Student: The target is a DUF4318 domain-containing protein from Eubacteriales: MKKEIIIFKDQKPTKEEICHSIEHFCMDHSIDCICVTRRDRILYKIDGELYQTKIQEDHLDQPSYWMIICFLSR

The starting antibody Fv is: VH: QVQLQESGAGLVKPSETLSLTCGVAGGSMRGYTWSWIRQPPGKGLEWIGEILGTTRTKYNPSLKSRVTISVDTSKSQFSLKLSSVTAADTAVYYCARAEFRGPGPSGFDYWGQGTLVTVSS VL: DIQMTQSPSILSASVGDRVTITCRASQSIRRELAWYQQKPGKAPTLVIYDASTLHSGVPSRFSGTESGTEFTLTISSLQPDDFATYYCQQYDSYPLTFGQGTKLEIK

Backbone model:
Amino acid sequence: MKKEIIIFKDQKPTKEEICHSIEHFCMDHSIDCICVTRRDRILYKIDGELYQTKIQEDHLDQPSYWMIICFLSR
Amino acid sequence: QVQLQESGAGLVKPSETLSLTCGVAGGSMRGYTWSWIRQPPGKGLEWIGEILGTTRTKYNPSLKSRVTISVDTSKSQFSLKLSSVTAADTAVYYCARAEFRGPGPSGFDYWGQGTLVTVSS
Amino acid sequence: DIQMTQSPSILSASVGDRVTITCRASQSIRRELAWYQQKPGKAPTLVIYDASTLHSGVPSRFSGTESGTEFTLTISSLQPDDFATYYCQQYDSYPLTFGQGTKLEIK
């Protein structure tokens, strides 16, 4: 089963920070990563498959933190 | 530096719910998966499931909907509930943590000492 | 599910021996494999992660290698403290799965 990519942030990330984080993650892991669009939605082609991006706040710790989540489009 | 400790009832009747808690001391819970793993006496290890953050759970399909793992953020604890137990659920239960490295966990670098749960009439 | 098959199930050896334990994955798991040591009545302890990286505090006589889907744990000169059961475990895919274990016994 293919995994989601999850990146942790201390603060709510901007679109630029989201894109940078995804690209940095892929570079660090030697994963092919191509931005498809970042206008209304952020879509990446990762190892030939289309991924959507969302962010999610989590309250496990205080202060709360954010997750950038890349998941398969379909 | 990080310490994990299982607690809960050691004897559970068939058809009832096994309930365990793992206390986490000496570090933040952020950035790690928190897992339950069990070992029937004299047998191998079986991963039960994990939680990342407060809401993201993954469970072993072999246990299907009988498993619930949750976190109590006020107490730095996470818990296992396993419903409808039978004798096959008799095992030593471990809590363990793994660093989460984006697509998934790494190996389990800290384990609790384990607690035996016996399912018996 | 990814099946992890260890061999041998039981290995008898003497102090000073070089021993190898193997673990085969039923499909590619890249390098996402850990080895654990477990002594009777105790929790498992991490020996190697990412197929070949020694966990902190683990003696250098332990090493791990991989070739395709076959992974090997080697102890270059067996010490009394090394008699235990060893498990491999993959973390490439859910559900996370362990090998059935290899019991390393004194000959």

Tutor: All structures and outcomes here are computed predictions, with no experiment behind them.

Student: Numbering each chain sequentially, with H: for heavy, L: for light and no prefix for the target, what does H:G31M in CDR-H1 do?

Tutor: It is predicted to be tolerated, ranking about level with its parent, the best design so far. Glycine only grazes F8, whereas methionine rests against the ring. H:R30 also gains a backbone hydrogen bond to D61, but H:P103 loses contact with K3. With no net benefit, the parent stays.

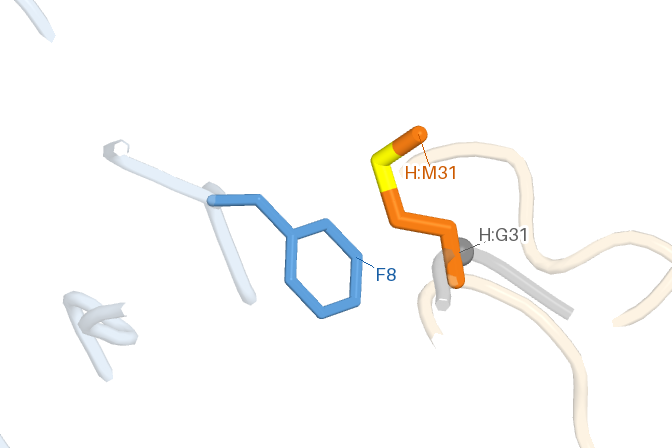
H:G31M beside F8, with the old side chain gray, the new one orange and target residues blue. Only one of the repeated predictions is pictured each time, with dashes for its possible hydrogen bonds; only those that persist from model to model count as bonds in the text.

Student: What about H:G53F in CDR-H2?

Tutor: This candidate is predicted to be severely damaging. The glycine lies at the edge of D58, L60 and Y65, and with phenylalanine no reliable bound arrangement emerges. There may be too little room for a ring.

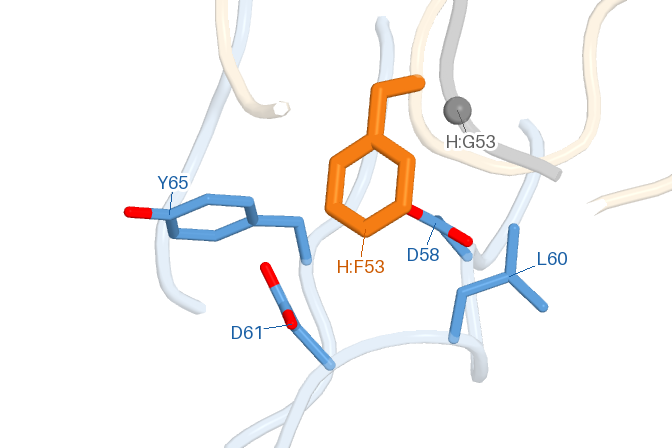
H:G53F with D58, L60, D61 and Y65.

Student: And its neighbour, H:T54N?

Tutor: That is predicted to be damaging. Threonine hydrogen-bonds to D58 through both backbone and side chain, and leans on D58 and L60. Asparagine cannot be placed with confidence, so it is only a guess that its polar amide sits poorly beside L60.

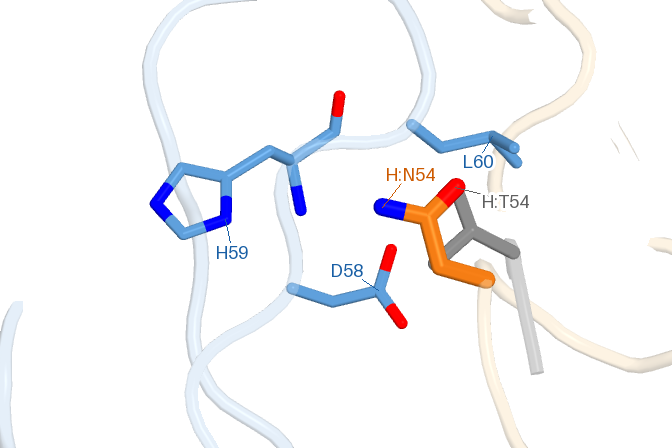
H:T54N with D58, H59 and L60.

Student: How does H:G102I in CDR-H3 fare?

Tutor: It too is predicted to be damaging. Glycine brushes I6 and F25, which might seem good company for isoleucine, yet the modelled complex becomes uncertain. The loop may depend on glycine's small size or backbone freedom.

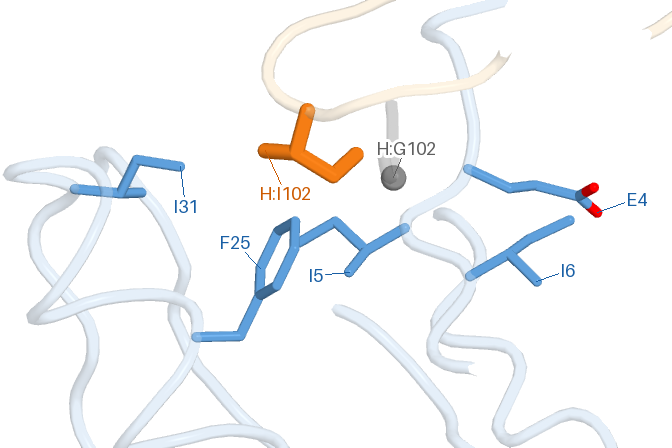
H:G102I among E4, I5, I6, F25 and I31.

Student: What happens with H:L52V in CDR-H2?

Tutor: The substitution is predicted to be tolerated. Valine meets I6 and F8 as leucine does, suggesting that a shorter aliphatic side chain can cover this hydrophobic patch. K3 gains backbone hydrogen bonds from H:P103 and H:P105 while losing one from L:D92. The parent keeps its leucine.

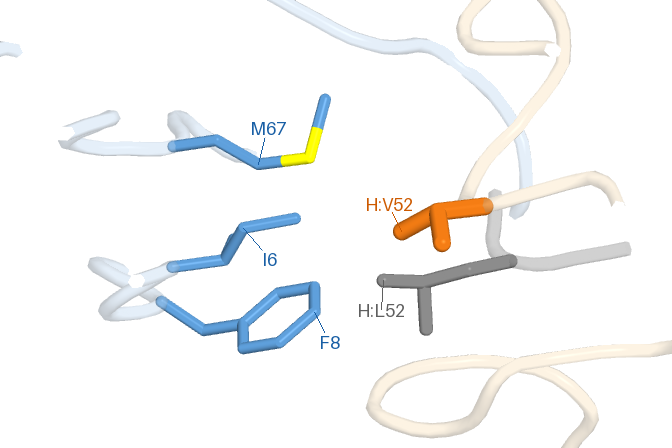
H:L52V with I6, F8 and M67.

Student: And H:T54A?

Tutor: This one is predicted to be advantageous and becomes the parent. Alanine gives up threonine's side-chain hydrogen bond and packing with D58, but keeps the backbone bond and the contact with L60. Framework residue H:V71 now reaches L60 too. A small nonpolar side chain may let the loop settle around that leucine better than threonine or asparagine does.

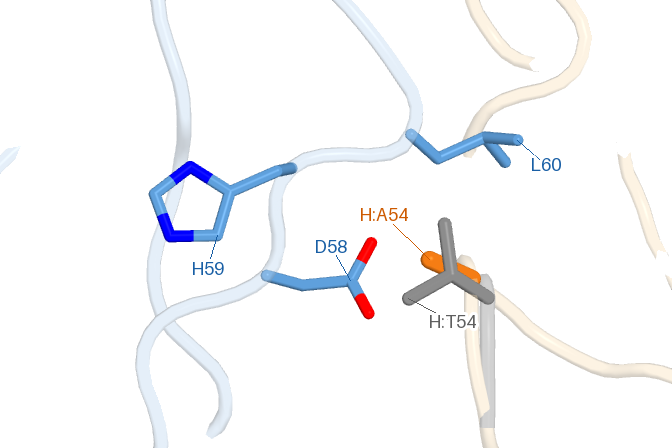
H:T54A with D58, H59 and L60.

Student: With that alanine in place, what does H:G53S do?

Tutor: It is predicted to be damaging. Where glycine skirts D58, L60 and Y65, serine contacts M67, and H:R30 adds packing with F8 and D61. These gains do not explain the decline. Perhaps the loop takes a shape that suits glycine best.

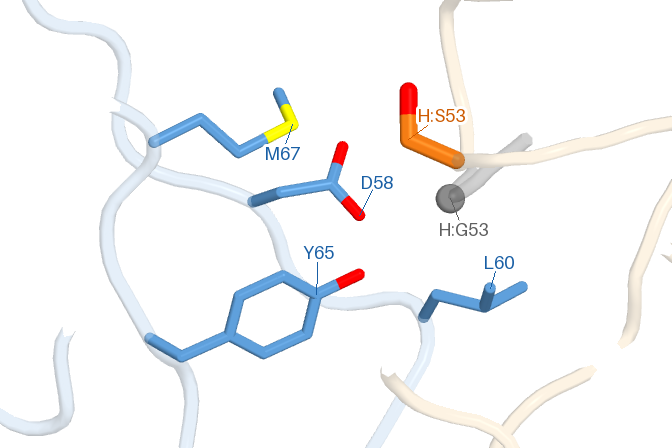
H:G53S with D58, L60, Y65 and M67.

Student: How about H:G31L?

Tutor: Leucine here is predicted to be damaging. It sits against F8, which glycine hardly reaches, and L:S93 gains a hydrogen bond to the M1 backbone. However, H:R56 leaves M67 and L:D92 loses its backbone bond to K3. Accommodating leucine may cost more elsewhere than it earns locally.

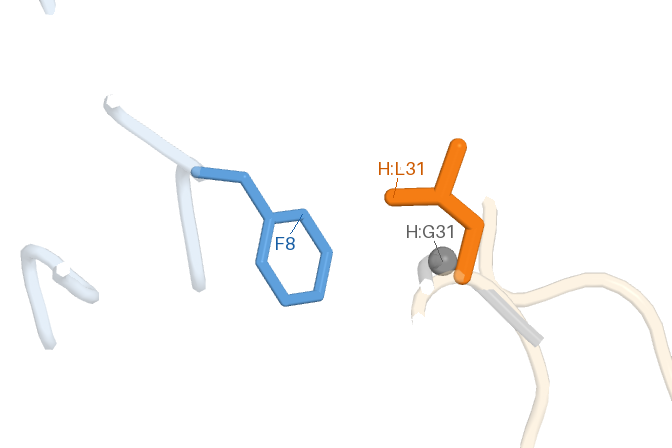
H:G31L beside F8.

Student: What does L:R30W do in CDR-L1?

Tutor: It is predicted to be strongly damaging. The arginine sits near K3, another positive charge, so replacing it could in principle relieve repulsion. With tryptophan, though, there is no dependable docking geometry. Its bulk may be responsible, but the cause is unresolved.

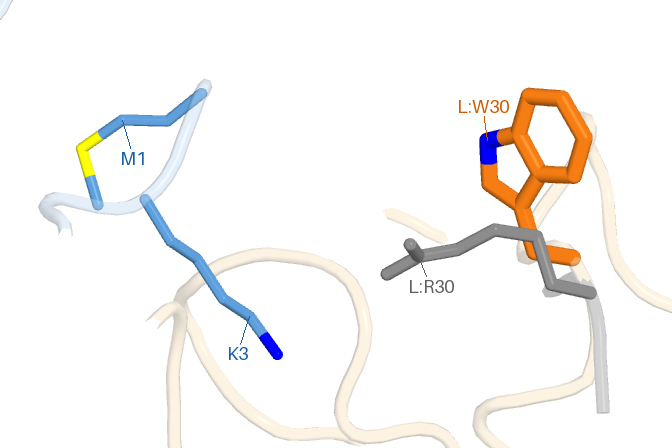
L:R30W with M1 and K3.

Student: And H:G53I?

Tutor: This candidate is predicted to be severely damaging. Glycine's light contacts with D58, L60 and Y65 give way to an uncertain placement. Since serine hurts, and isoleucine and phenylalanine hurt much more, I infer a tight space in which even a small side chain has a cost.

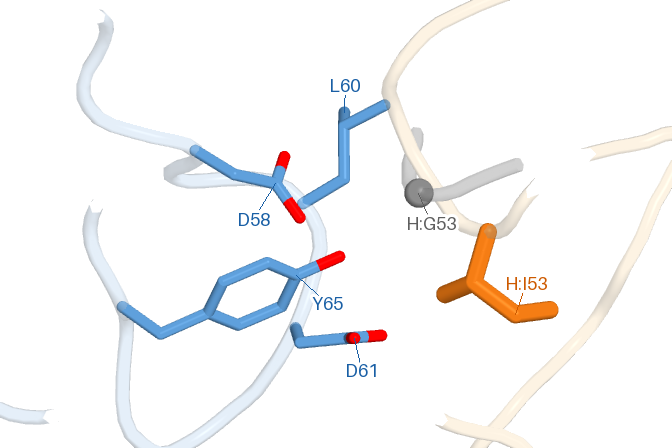
H:G53I with D58, L60, D61 and Y65.

Student: What if H:S28G in CDR-H1, H:R101K in CDR-H3 and L:S93E in CDR-L3 come together?

Tutor: The combination is predicted to be tolerated, and the parent is unchanged. H:S28G removes a hydrogen bond to D61. H:R101 only skims F25 and H29, and its replacement has no lasting contact, while L:E93 stays marginal to K3, like the serine. The backbone bond between H:G102 and I6 also disappears. These contacts may be dispensable here, or the individual effects may cancel.

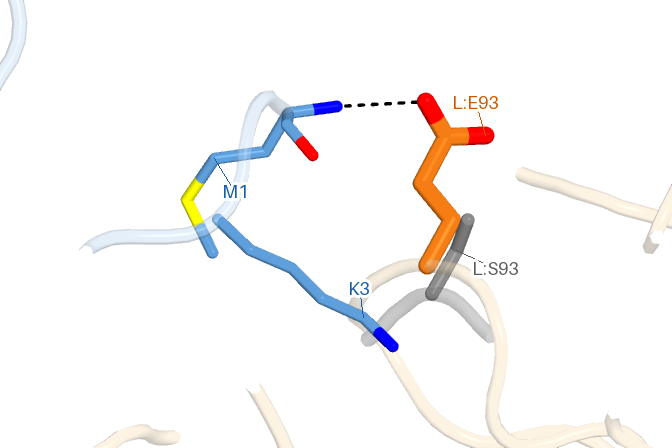
L:S93E with M1 and K3.

Student: What about H:R30T in CDR-H1, L:E32M in CDR-L1 and L:D92G in CDR-L3?

Tutor: Together they are predicted to be highly damaging. In the parent, H:R30 forms a salt bridge with D10 and lies against Y65, L:E32 forms a salt bridge with K3, and the L:D92 backbone bonds to K3. The candidate has no trustworthy bound model. Removing both charge pairs is a plausible cause, though no single substitution can be blamed.

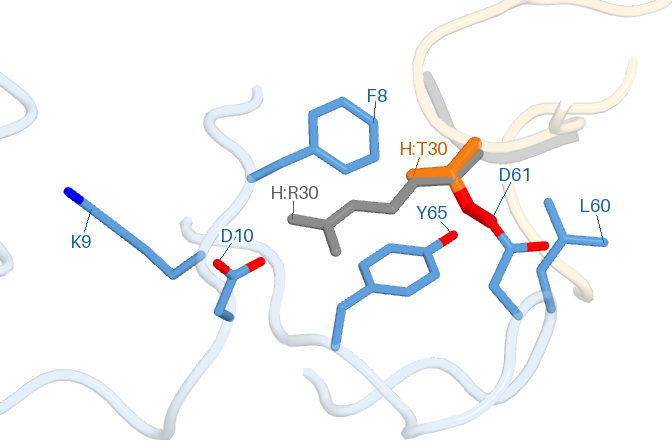
H:R30T with F8, K9, D10, L60, D61 and Y65.

Student: How does H:G31M behave now that the parent carries H:A54?

Tutor: Here it is predicted to be advantageous, and it is carried forward. Methionine replaces glycine's faint touch on F8 with packing against both F8 and Y65. H:R30 trades its D10 salt bridge for hydrogen bonds to the backbones of D61 and P63, while H:S28 lets go of D61 and H:M29 of L60.

The same substitution makes little difference alongside H:T54, so context matters. Flexible methionine may fit against both rings in this setting, where branched leucine reaches only F8.

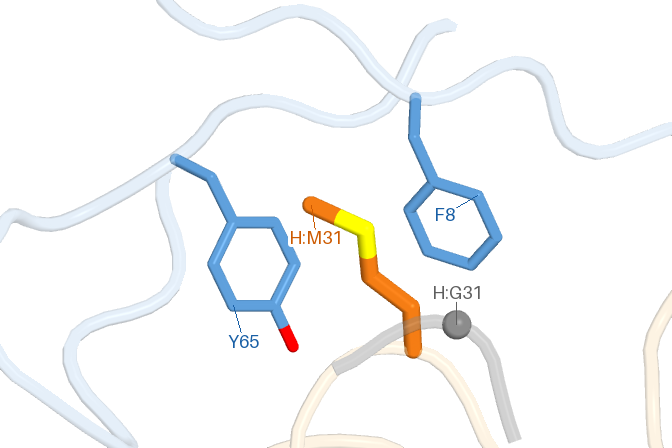
H:G31M with F8 and Y65.

Student: What follows from H:M31G combined with H:F100H and H:P103S in CDR-H3?

Tutor: This set is predicted to be advantageous and becomes the parent. Restoring glycine gives up methionine's aromatic contacts, while H:S28 regains D61, H:M29 regains L60 and H:R30 recovers its salt bridge with D10. H:H100 keeps phenylalanine's contact with I6 but not F8. H:P103 rests on F25, whereas serine only brushes K2, E4 and F25.

Replacing proline might let CDR-H3 relax, but the contacts do not clearly explain the gain, and the credit belongs to the set as a whole.

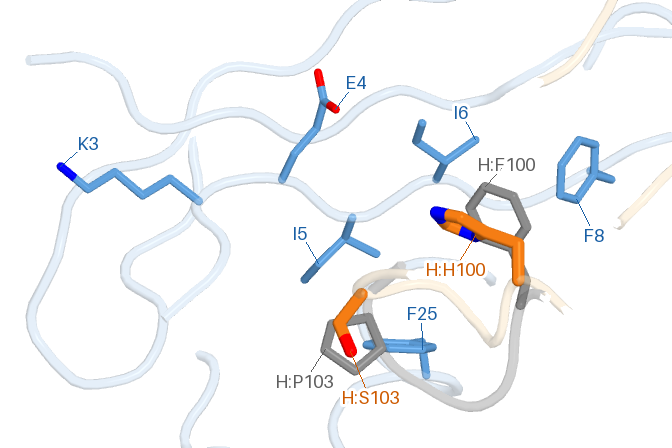
H:P103S and H:F100H with K3, E4, I5, I6, F8 and F25.

Student: What does H:L52G do to this parent?

Tutor: It is predicted to be severely damaging. Leucine covers I6 and F8, while glycine holds no stable contact, and the binder shifts on the target. New contacts appear, but H:M29 and H:A54 lose L60, and H:R56 loses its hydrogen bond to Q56. The leucine seems to help position the surrounding interface.

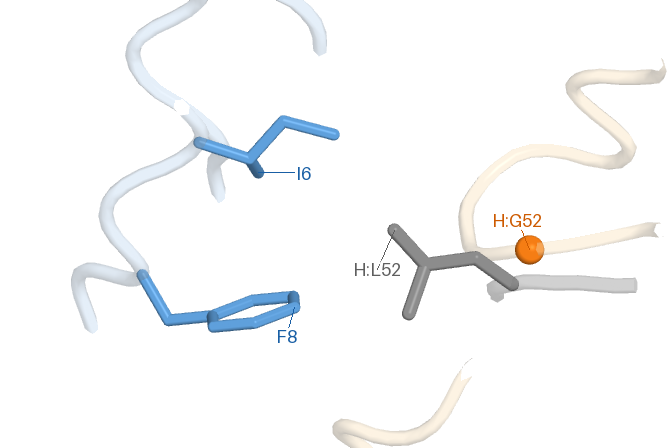
H:L52G with I6 and F8.

Student: And H:L52H?

Tutor: Histidine is also predicted to be strongly damaging. It retains leucine's contact with I6 but loses F8, and H:R56 parts from Q56, as does L:Y94 from K2. Given that valine is tolerated in the starting design, this patch appears to prefer an aliphatic side chain to either a polar ring or a gap.

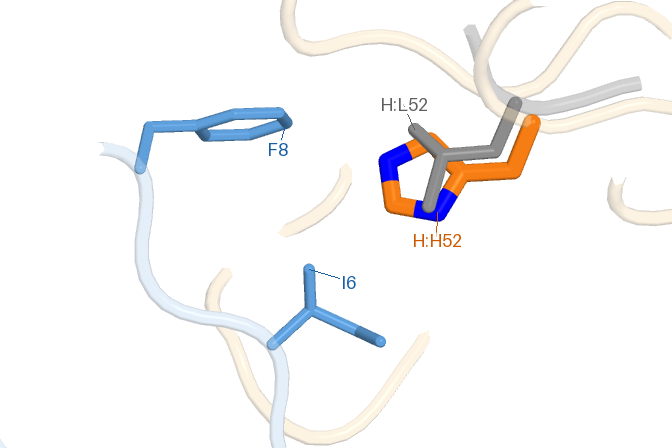
H:L52H with I6 and F8.

Student: Which design comes out best overall?

Tutor: The one carrying H:T54A, H:F100H and H:P103S, with H:G31 restored. It is predicted to be far better than the start, although confidence in its interface is only moderate. Its sequence is: VH: QVQLQESGAGLVKPSETLSLTCGVAGGSMRGYTWSWIRQPPGKGLEWIGEILGATRTKYNPSLKSRVTISVDTSKSQFSLKLSSVTAADTAVYYCARAEHRGSGPSGFDYWGQGTLVTVSS VL: DIQMTQSPSILSASVGDRVTITCRASQSIRRELAWYQQKPGKAPTLVIYDASTLHSGVPSRFSGTESGTEFTLTISSLQPDDFATYYCQQYDSYPLTFGQGTKLEIK

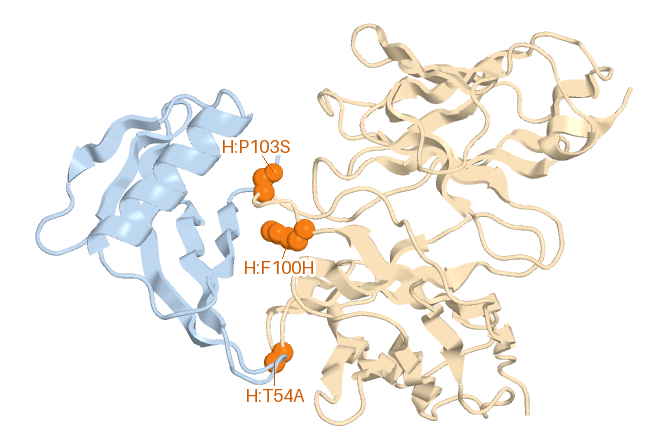
The whole final complex, with the target pale blue, the binder pale orange and side chains that differ from the start as orange spheres.

Student: So what does this target want from a binder?

Tutor: The predictions favor hydrophobic cover for the strand bearing I6 and F8, with leucine or perhaps valine at H:52. H:H100 also lies against I6, and H:G102 pairs with its backbone. Around the target's loop residue L60, they favor small H:A54, whose backbone bonds to D58, supported by H:M29, H:V71 and H:T73.

Complementary charges surround these patches: H:R30 with D10, H:R56 with E4, and L:E32 with a lysine near the target's N terminus. That lysine, which also bonds to the backbones of L:Y91 and L:D92, is K3 in the starting model and K2 in the final one, so the exact partner is less certain.

H:31 depends on context, with glycine or methionine favored over leucine, and H:H100 and H:S103 are supported only as part of a combination. The predictions argue against replacing H:G53, putting isoleucine at H:102, asparagine at H:54 or tryptophan at L:30, taking the aliphatic side chain from H:52, and stripping the charges from H:R30, L:E32 and L:D92 together.